Engineer: The target is an S1-like domain-containing RNA-binding protein from Pseudomonas, possibly just one domain: MALVGRYNSLQIVKHTDFGLYLDGGADGEILLPNRYIPKDEPTEVEDWLNVFVYLDSEDKLIATTEKSKLQVGEFASLKVKD

The starting design is an antibody Fv: VH: EVQLVESGGGLVQPGGSLRLSCAASGFTSSNGFIHWVRQAPGKGLEWVAYISLDGVYTDYADSVKGRFTISADTSKNTAYLQMNSLRAEDTAVYYCSRRFTDPYTNQREEYWGQGTLVTVSS VL: DIQMTQSPSSLSASVGDRVTITCRASQAIYTRLAWYQQKPGKAPKLLIYAASRLQSGVPSRFSGSGSGTDFTLTISSLQPEDFATYYCQSEGGLQTFGQGTKVEIK

Predicted structure:
């Protein structure tokens, strides 16, 4: 089960034209869109990726590898950047 | 000791069917995938299909879609490849391979069976 | 479909030689490239994954390089046990193998 609003280590289970599908367990497969697929890491089926999971505009679970996403409970470091 | 053993190969006529088995033993991880890879005599390697060990995720090469079905029996640690509507070009040694990637180190482990020969001929 | 073209198709070399095998993908695959070794009557053995990452238990004389469409497997000093056929493979959804490169004793 994926933790929404957090980084999760999820296993790649399928490659498609739209991106990678990751195993969300009870949540089913979670899409990592093509633009977020790491270019310098292993991304074969069975490999693991550390991804931020959130809800898209249609309330579907979606993943990103963007490192700037704030996790639930991570708030003080962003304020310092100001 | 980790081991993969393929079985079920043999001689079959075009249009016939055959069921291959890939029996796994000695594995401690519950995660991973079983792949089938084939090699026609004197030719290179061709990926055929995969299945996750829990049987939930599968995919097939275009050359076999609609004719081959991959399945798993987790209670027996065995994957199966049901091959229907066999053609001469399906003649090959069929290997199963178990792939596993460690979720903490992302290091790959890859194990192969010895292969089983399928001959499709009149 | 991604097509993988290996070069050369075969080569003859002596123990101690430096051997280089190339693989070209028909479209960019970044670093999604594996190298396999296969001896007659045996299953393939993974040598390199993600273009340059050495698989555990593989001797350090094997190395891989490249990204995009052009990839190289190098054996820095050929050993008797290295006479085999080598395949590149695109990783990802379509796992296309190259045609193989046979390395023979000179």
């Amino acid at each position: 089960m994926a933790l929404v609003g957090r980084y999760n280590s999820l296993q790649i289970v399928k490659h498609t034209d739209f991106g990678l599908y990751l195993d969300g367990g009870a949540d089913g497969e979670i899409l990592l869109p093509n633009r977020y697929i790491p270019k310098d890491e292993p991304t074969e089926v069975e490999d693991w990726l550390n991804v931020f999971v959130y809800l898209d505009s249609e309330d579907k679970l979606i993943a990103t590898t963007e490192k700037s996403k704030l996790q639930v409970g991570e708030f003080a470091s962003l304020k310092v950047k100001d | 000791e980790v081991q993969l053993v393929e079985s079920g190969g043999g001689l079959v006529q075009p249009g016939g069917s055959l069921r291959l088995s890939c029996a796994a033993s000695g594995f401690t991880s519950s995660n991973g995938f079983i792949h089938w890879v084939r090699q026609a005599p004197g030719k290179g390697l061709e990926w055929v299909a995969y299945i996750s060990l829990d049987g939930v995720y599968t995919d097939y090469a275009d050359s076999v879609k609609g004719r081959f079905t991959i399945s798993a029996d987790t209670s027996k640690n065995t994957a199966y490849l049901q091959m229907n509507s066999l053609r001469a070009e399906d003649t090959a040694v069929y290997y199963c391979s178990r792939r596993f990637t460690d979720p903490y180190t992302n290091q790959r482990e890859e194990y192969w069976g010895q292969g089983t020969l399928v001959t499709v001929s009149s | 479909d991604i097509q993988m073209t290996q070069s050369p198709s075969s080569l003859s070399a002596s123990v101690g030689d430096r051997v280089t095998i190339t693989c070209r993908a028909s479209q960019a695959i970044y670093t999604r490239l594996a190298w396999y070794q296969q001896k007659p009557g045996k299953a393939p053995k993974l040598l390199i994954y993600a273009a340059s990452r050495l698989q555990s238990g593989v001797p350090s004389r094997f190395s891989g390089s490249g990204s995009g469409t052009d990839f190289t497997l190098t054996i820095s000093s050929l050993q008797p046990e290295d006479f085999a056929t080598y395949y590149c493979q695109s990783e990802g959804g379509l796992q296309t193998f190259g045609q193989g490169t046979k390395v023979e004793i000179k």

How does it sit?

Analyst: The structures and outcomes here are all computed, and none is a laboratory measurement. HC and LC mark the binder's heavy and light chains, unmarked residues are the target's, and numbering runs sequentially along each chain. The Fv covers an acidic stretch from Asp40 to Trp48. LC meets the loop around Pro42, HC CDR-H3 reaches Glu44, Asp47 and Trp48, and HC aromatics gather around Val13 and Val45.

Engineer: Taking that as the template, HC Thr101 lies against Asp47 and Trp48, hydrogen bonding to both. Would HC T101D hold the target more firmly?

Analyst: No, far less firmly, by prediction. The candidate finds no reliable placement, probably because the new carboxylate faces Glu46 and Asp47.

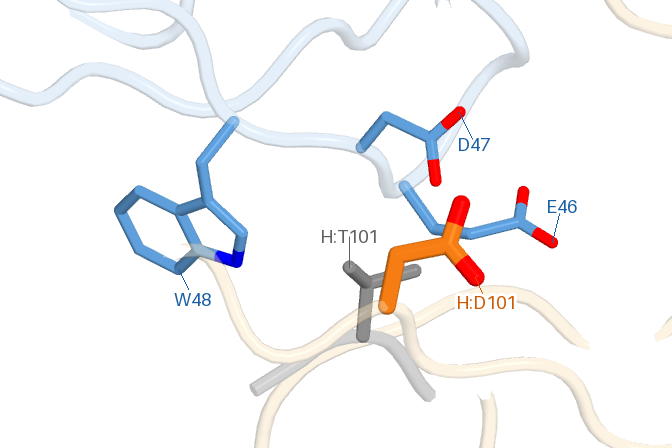
HC T101D overlaid on the template's pose near Glu46, Asp47 and Trp48, with the old side chain gray, the new one orange and target residues blue. These views use one predicted model apiece and draw its polar contacts as dashes; some don't hold up in repeat predictions, and the text doesn't count them.

Engineer: LC Tyr49 and LC Arg53 touch Pro42, the arginine also bonds to Asp40's backbone, and LC Gly92's backbone bonds to Glu44. Does LC Y49F+R53D+G92M make it stickier?

Analyst: No, it is predicted to be much less sticky, with no dependable pose. Turning a positive charge negative near Asp40 is suspect, but the replacements aren't separated.

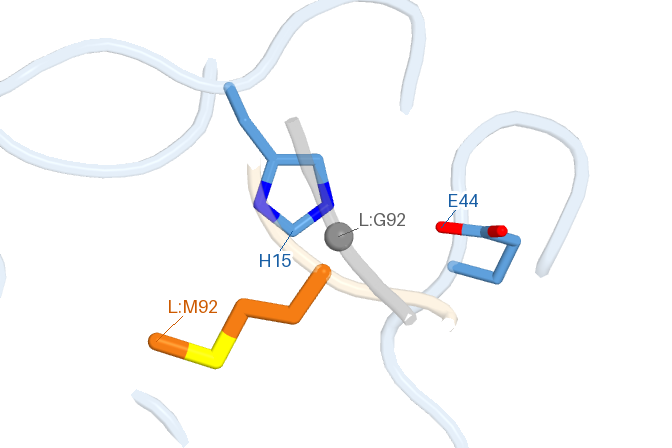
LC G92M overlaid on the template's pose near His15 and Glu44.

Engineer: HC Tyr50 touches Val45 and bonds to Val13's backbone, HC Thr101 holds Asp47 and Trp48, and LC Tyr30 touches Lys39. Would I regret ordering HC Y50S+T101I plus LC Y30T?

Analyst: Probably; predicted binding gets far worse, and the docking is uncertain. Losing the aromatic rings or the threonine hydroxyl could each contribute.

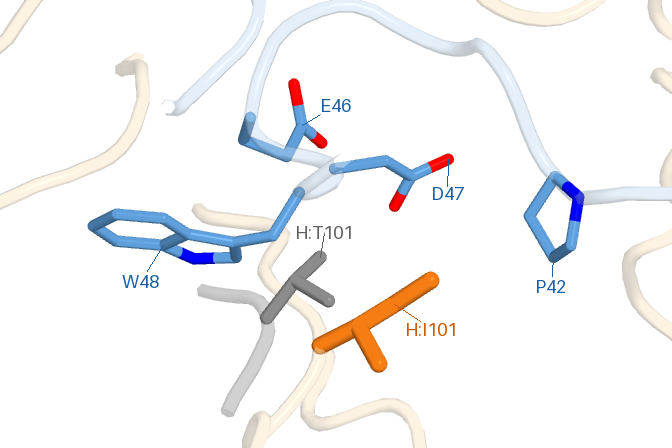
HC T101I overlaid on the template's pose near Pro42, Glu46, Asp47 and Trp48.

Engineer: Would HC Y50L alone, replacing that tyrosine by Val13 and Val45, give a firmer hold?

Analyst: No, the modelled hold is far weaker, with no convincing arrangement. Leucine stays hydrophobic, so the site may need tyrosine's reach and flat shape.

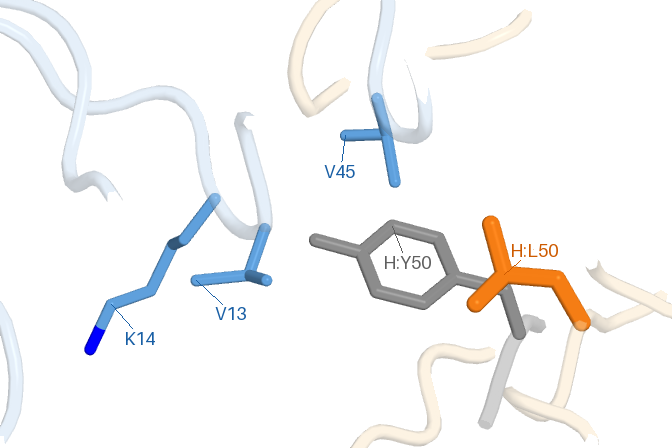
HC Y50L near Val13, Lys14 and Val45.

Engineer: HC Arg108 forms a salt bridge with Asp47, and LC Ala50 rests on Pro42. Is HC R108H plus LC A50W stickier?

Analyst: No, much less sticky in the prediction, and the complex doesn't settle. Histidine is shorter and mostly neutral, while tryptophan may crowd Pro42. Either could be responsible.

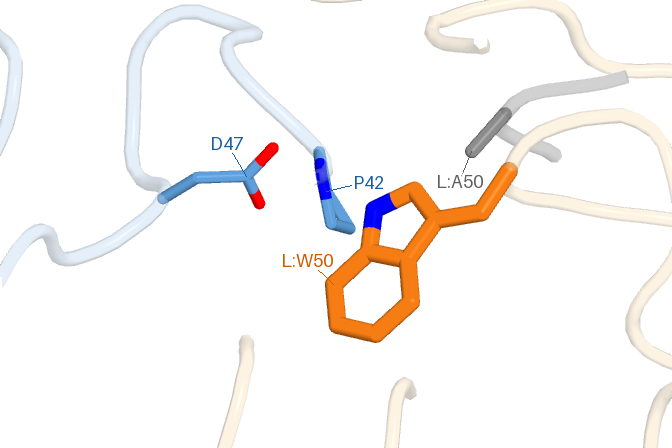
LC A50W overlaid on the template's pose near Pro42 and Asp47.

Engineer: LC Arg32 hydrogen bonds to Thr43. Is LC R32L an order I'd regret?

Analyst: Probably; computed binding falls sharply and no trustworthy pose emerges. Leucine's side chain cannot make that bond, and it removes a positive charge beside an acidic loop, which likely matters too.

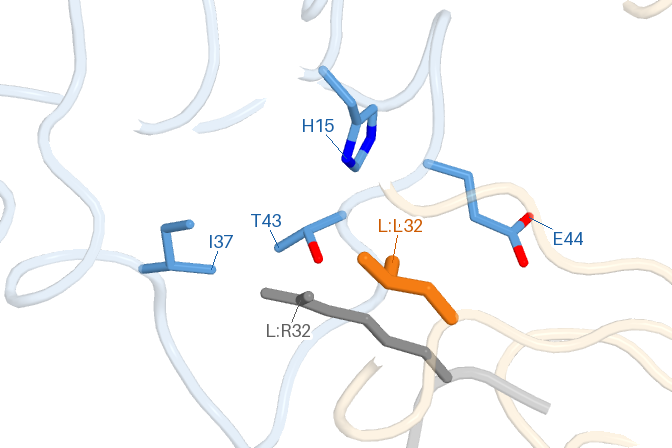
LC R32L near His15, Ile37, Thr43 and Glu44.

Engineer: HC Tyr57 touches Val13 and bonds to Asp23. Would HC Y57W+T101I plus LC Y30D grip more firmly, also replacing the threonine at Asp47 and Trp48 and the tyrosine at Lys39?

Analyst: No, the predicted grip is far looser, with no clear placement. HC T101I appears in another poor candidate, but never alone, so its share is unknown.

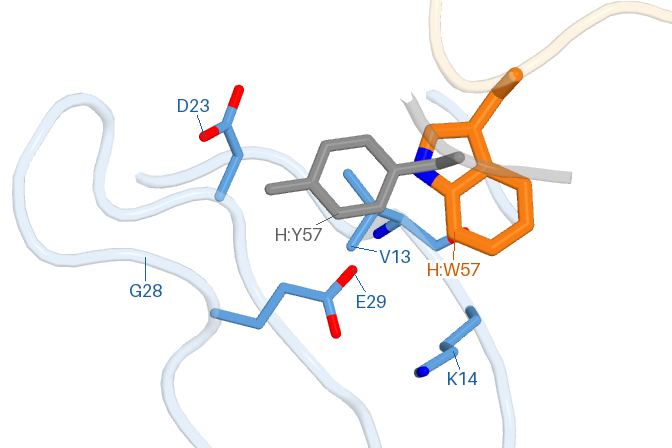
HC Y57W near Val13, Lys14, Asp23, Gly28 and Glu29.

Engineer: Does HC Y57V by itself, at that contact with Val13 and Asp23, add stickiness?

Analyst: No, it is expected to be far less sticky, and its pose is unreliable. Valine is short and has no hydroxyl, so it probably cannot span Val13 and Asp23 as tyrosine does.

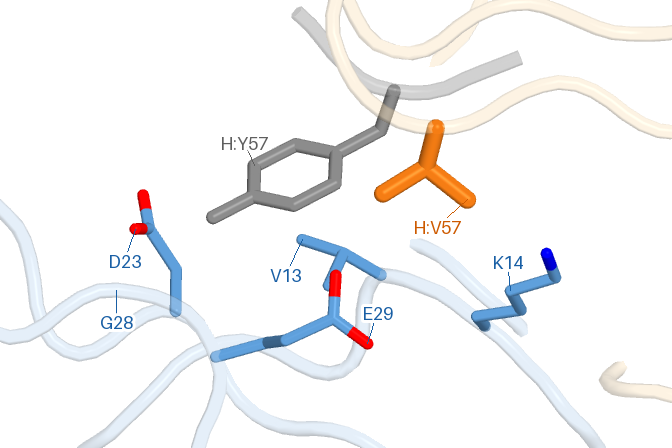
HC Y57V overlaid on the template's pose near Val13, Asp23 and Glu29.

Engineer: HC Pro103 leans on Trp48, and LC Thr31 bonds to Lys39's backbone. Would I regret HC P103H plus LC T31I?

Analyst: Probably; modelled binding is much worse. A nonpolar contact turns polar and a hydroxyl disappears, but without a credible pose the cause stays open.

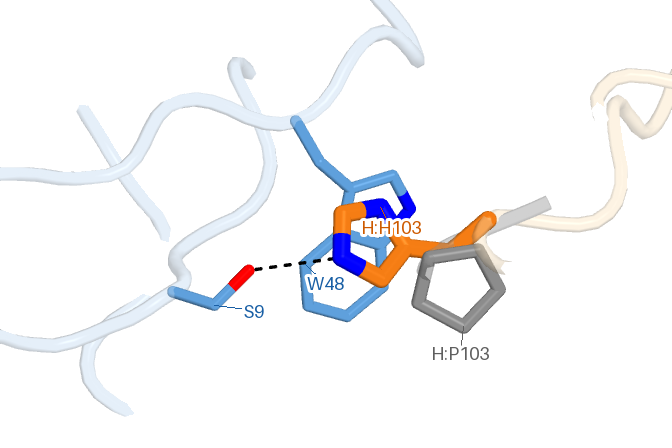
HC P103H near Ser9 and Trp48.

Engineer: LC Glu91 sits against Glu44. Would LC E91K hold on more firmly?

Analyst: Yes, more firmly, by prediction. The lysine still touches Glu44, and its backbone bonds to His15. Glu44 also gains a salt bridge from HC Arg108 and contact with LC Arg32. HC Thr101's bond to Asp47, LC Thr31's bond to Lys39 and LC Tyr49's contact with Pro42 go. Relief of repulsion between glutamates likely outweighs those losses. This becomes the template.

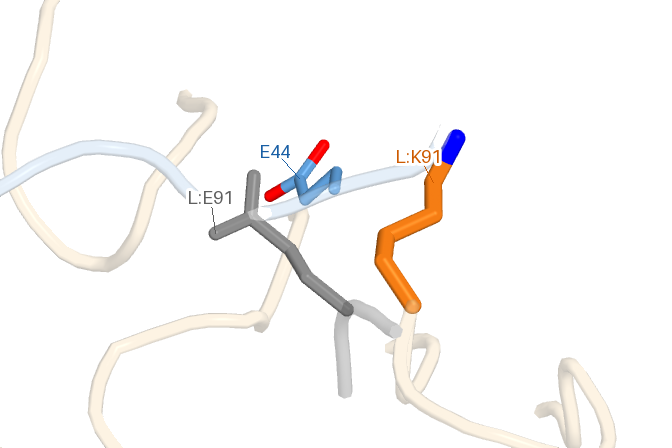
LC E91K beside Glu44.

Engineer: HC Phe33 touches Val13, Val45 and Glu46. HC Thr101 now touches Glu46 and Trp48, and HC Pro103 leans on Trp48. Is HC F33W+T101H+P103V stickier?

Analyst: Yes, it is predicted to be stickier. The tryptophan keeps the old contacts and reaches Gln11, the histidine bonds to side chains and backbone at Glu46 and Asp47, and the valine stays on Trp48. HC Asn106 gains contact with Pro42 and Asp47, while HC Tyr50 loses its bond to Val13 and HC Arg99 its salt bridges. Broader coverage and new hydrogen bonds plausibly compensate, though no single replacement can take the credit. All carry forward into the template.

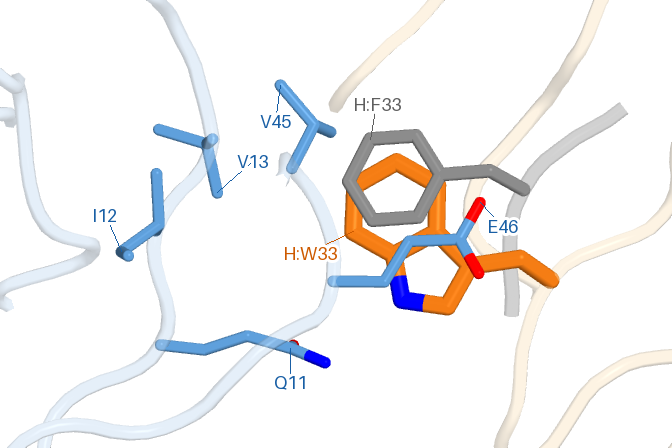
HC F33W near Gln11, Val13, Val45 and Glu46.

Engineer: HC Arg99 now only grazes Glu46, as LC Gln92 would need to reach His15 to replace the faint contact of LC Gly92. Would I regret HC R99K plus LC G92Q?

Analyst: No, predicted binding improves. Both new residues remain marginal contacts. HC Trp33 gains a hydrogen bond to Gln11, and HC His101 rests against Asp47 while losing its bond to Glu46's side chain. The effect may be indirect; the contacts don't clearly explain it. This is the new template.

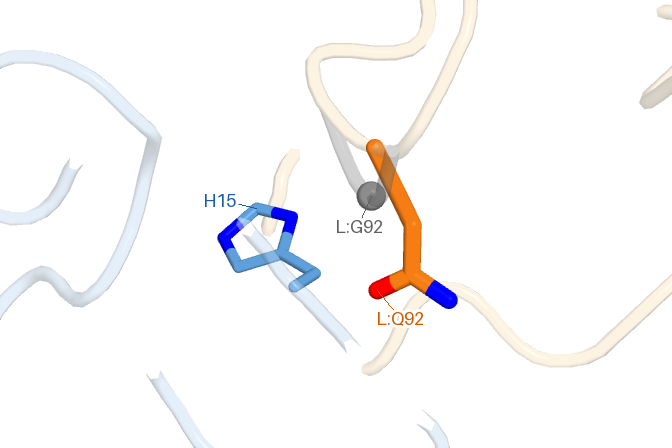
LC G92Q near His15.

Engineer: HC Val56 makes no lasting target contact. Would HC V56K give a firmer hold?

Analyst: No, the computed hold is about as firm as before. The lysine forms a salt bridge with Asp23, but water may compete with that pairing and leave little net gain. The template keeps valine.

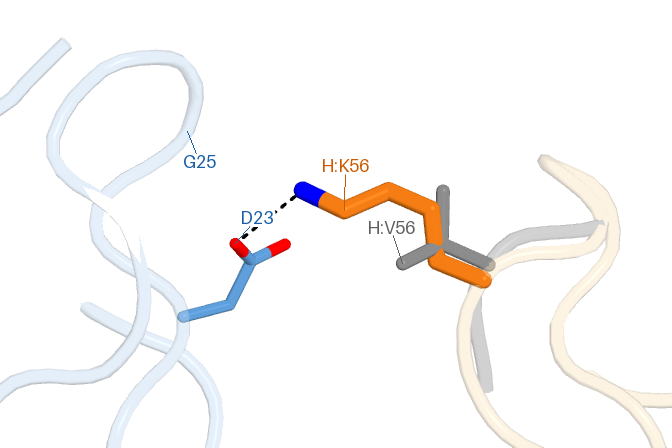
HC V56K near Asp23 and Gly25.

Engineer: Like HC Val56, LC Leu94 and LC Gln95 have no consistent contact. Is HC V56K plus LC L94K+Q95Y stickier?

Analyst: No, less sticky in the prediction. The Asp23 bridge returns, LC Lys94 finds no partner and LC Tyr95 just brushes Val45. HC His101 engages Trp48 more, but HC Trp33 loses its Gln11 bond, HC Tyr50 leaves Val45 and HC Tyr57 leaves Glu29. Since HC V56K alone is neutral, the LC pair probably disturbs the fit.

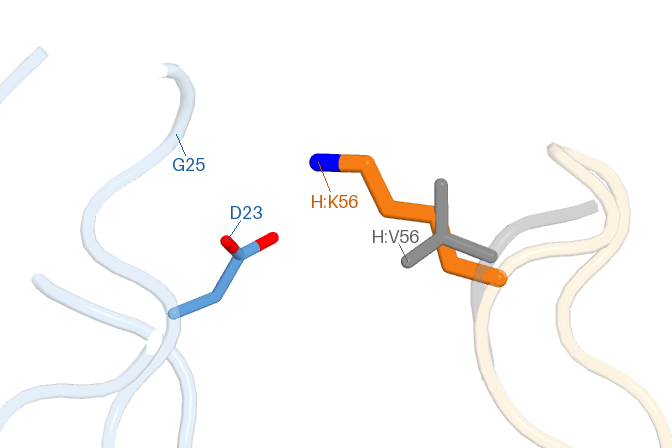
HC V56K, within the combined candidate, near Asp23 and Gly25.

Engineer: HC Asp102 skims Trp48, and LC Lys91 lies against Glu44. Would I regret HC D102I plus LC K91F?

Analyst: Probably; expected binding is far worse, with no stable placement. Losing the positive charge by Glu44 would fit the LC E91K result, though HC D102I might also upset its loop.

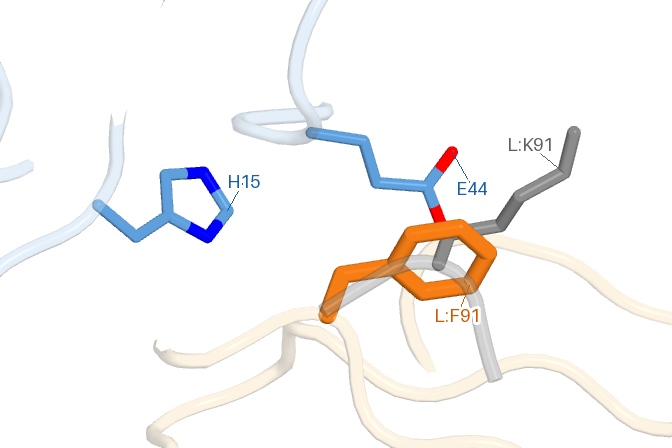
LC K91F near His15 and Glu44.

Engineer: HC His101 hydrogen bonds along Glu46, Asp47 and Trp48. Would HC H101P grip more firmly?

Analyst: No, less firmly, as modelled. Proline keeps only contact with Glu46, although HC Trp33 gains a backbone bond there. Proline cannot donate hydrogen bonds, which likely explains the decline.

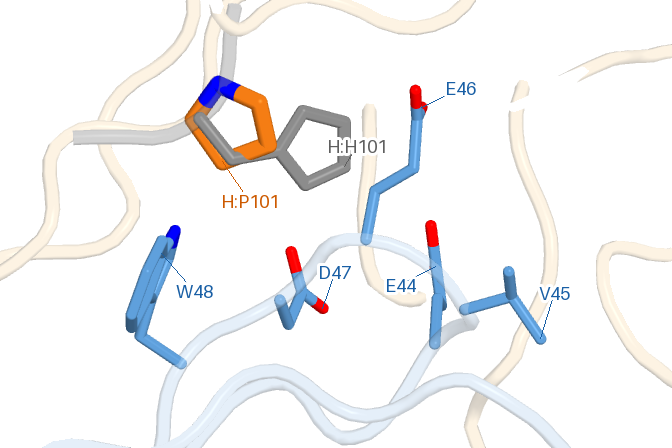
HC H101P beside the stretch from Glu44 to Trp48.

Engineer: HC Asn106 touches Pro42 and Asp47 and bonds to Trp48's backbone, LC Ala50 rests on Pro42, and HC His101 has those same bonds. Is HC H101Y+N106P plus LC A50G stickier?

Analyst: No, it is predicted to be less sticky. The tyrosine bonds to Asp47 but lacks histidine's backbone links, the proline loses the target, and the glycine merely grazes Glu44. HC Tyr57 leaves Glu29 and LC Arg32 leaves Glu44. New bonds to Gln11 and Glu46, including a salt bridge from HC Lys99, apparently don't make up for it, and the blame can't be divided.

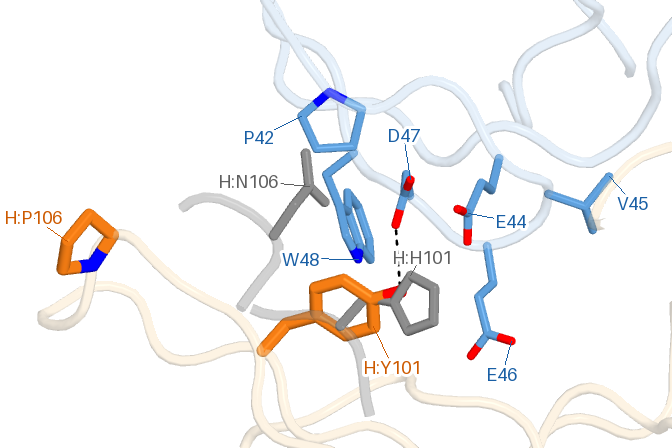
HC H101Y+N106P near Pro42 and the stretch from Glu44 to Trp48.

Engineer: Which design comes out best overall?

Analyst: The template carrying HC F33W+R99K+T101H+P103V plus LC E91K+G92Q, predicted to bind far better than the start, with a well-defined interface: VH: EVQLVESGGGLVQPGGSLRLSCAASGFTSSNGWIHWVRQAPGKGLEWVAYISLDGVYTDYADSVKGRFTISADTSKNTAYLQMNSLRAEDTAVYYCSRKFHDVYTNQREEYWGQGTLVTVSS VL: DIQMTQSPSSLSASVGDRVTITCRASQAIYTRLAWYQQKPGKAPKLLIYAASRLQSGVPSRFSGSGSGTDFTLTISSLQPEDFATYYCQSKQGLQTFGQGTKVEIK

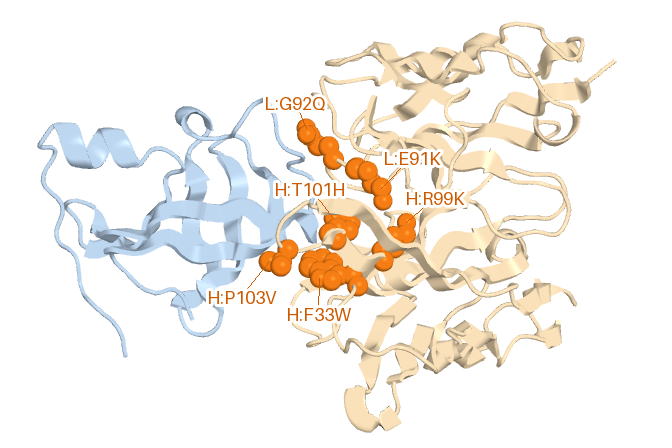
The whole final complex, with the target pale blue, the binder pale orange and side chains that differ from the start as orange spheres.

Engineer: What does this target want from a binder?

Analyst: The predictions favor positive and hydrogen-bonding side chains along the acidic stretch: LC Lys91 by Glu44, LC Arg32 at Thr43, HC Arg108 bridging Glu44 and Asp47, and HC His101 following Glu46 to Trp48. They favor aromatics over Val13 and Val45, namely HC Trp33, HC Tyr50 and HC Tyr57, the last also bonding to Asp23.

With support only from combined replacements, they favor compact nonpolar residues at LC 50 against Pro42 and HC 103 against Trp48, and keeping LC Arg53 and HC Asn106 for their bonds to the target's backbone.

They disfavor carboxylates facing Glu44 or Asp47, shrinking those HC tyrosines, and removing the hydrogen-bond donors at LC 32 or HC 101. Positive charge isn't rewarded everywhere, since a salt bridge to Asp23 alone brings no predicted gain.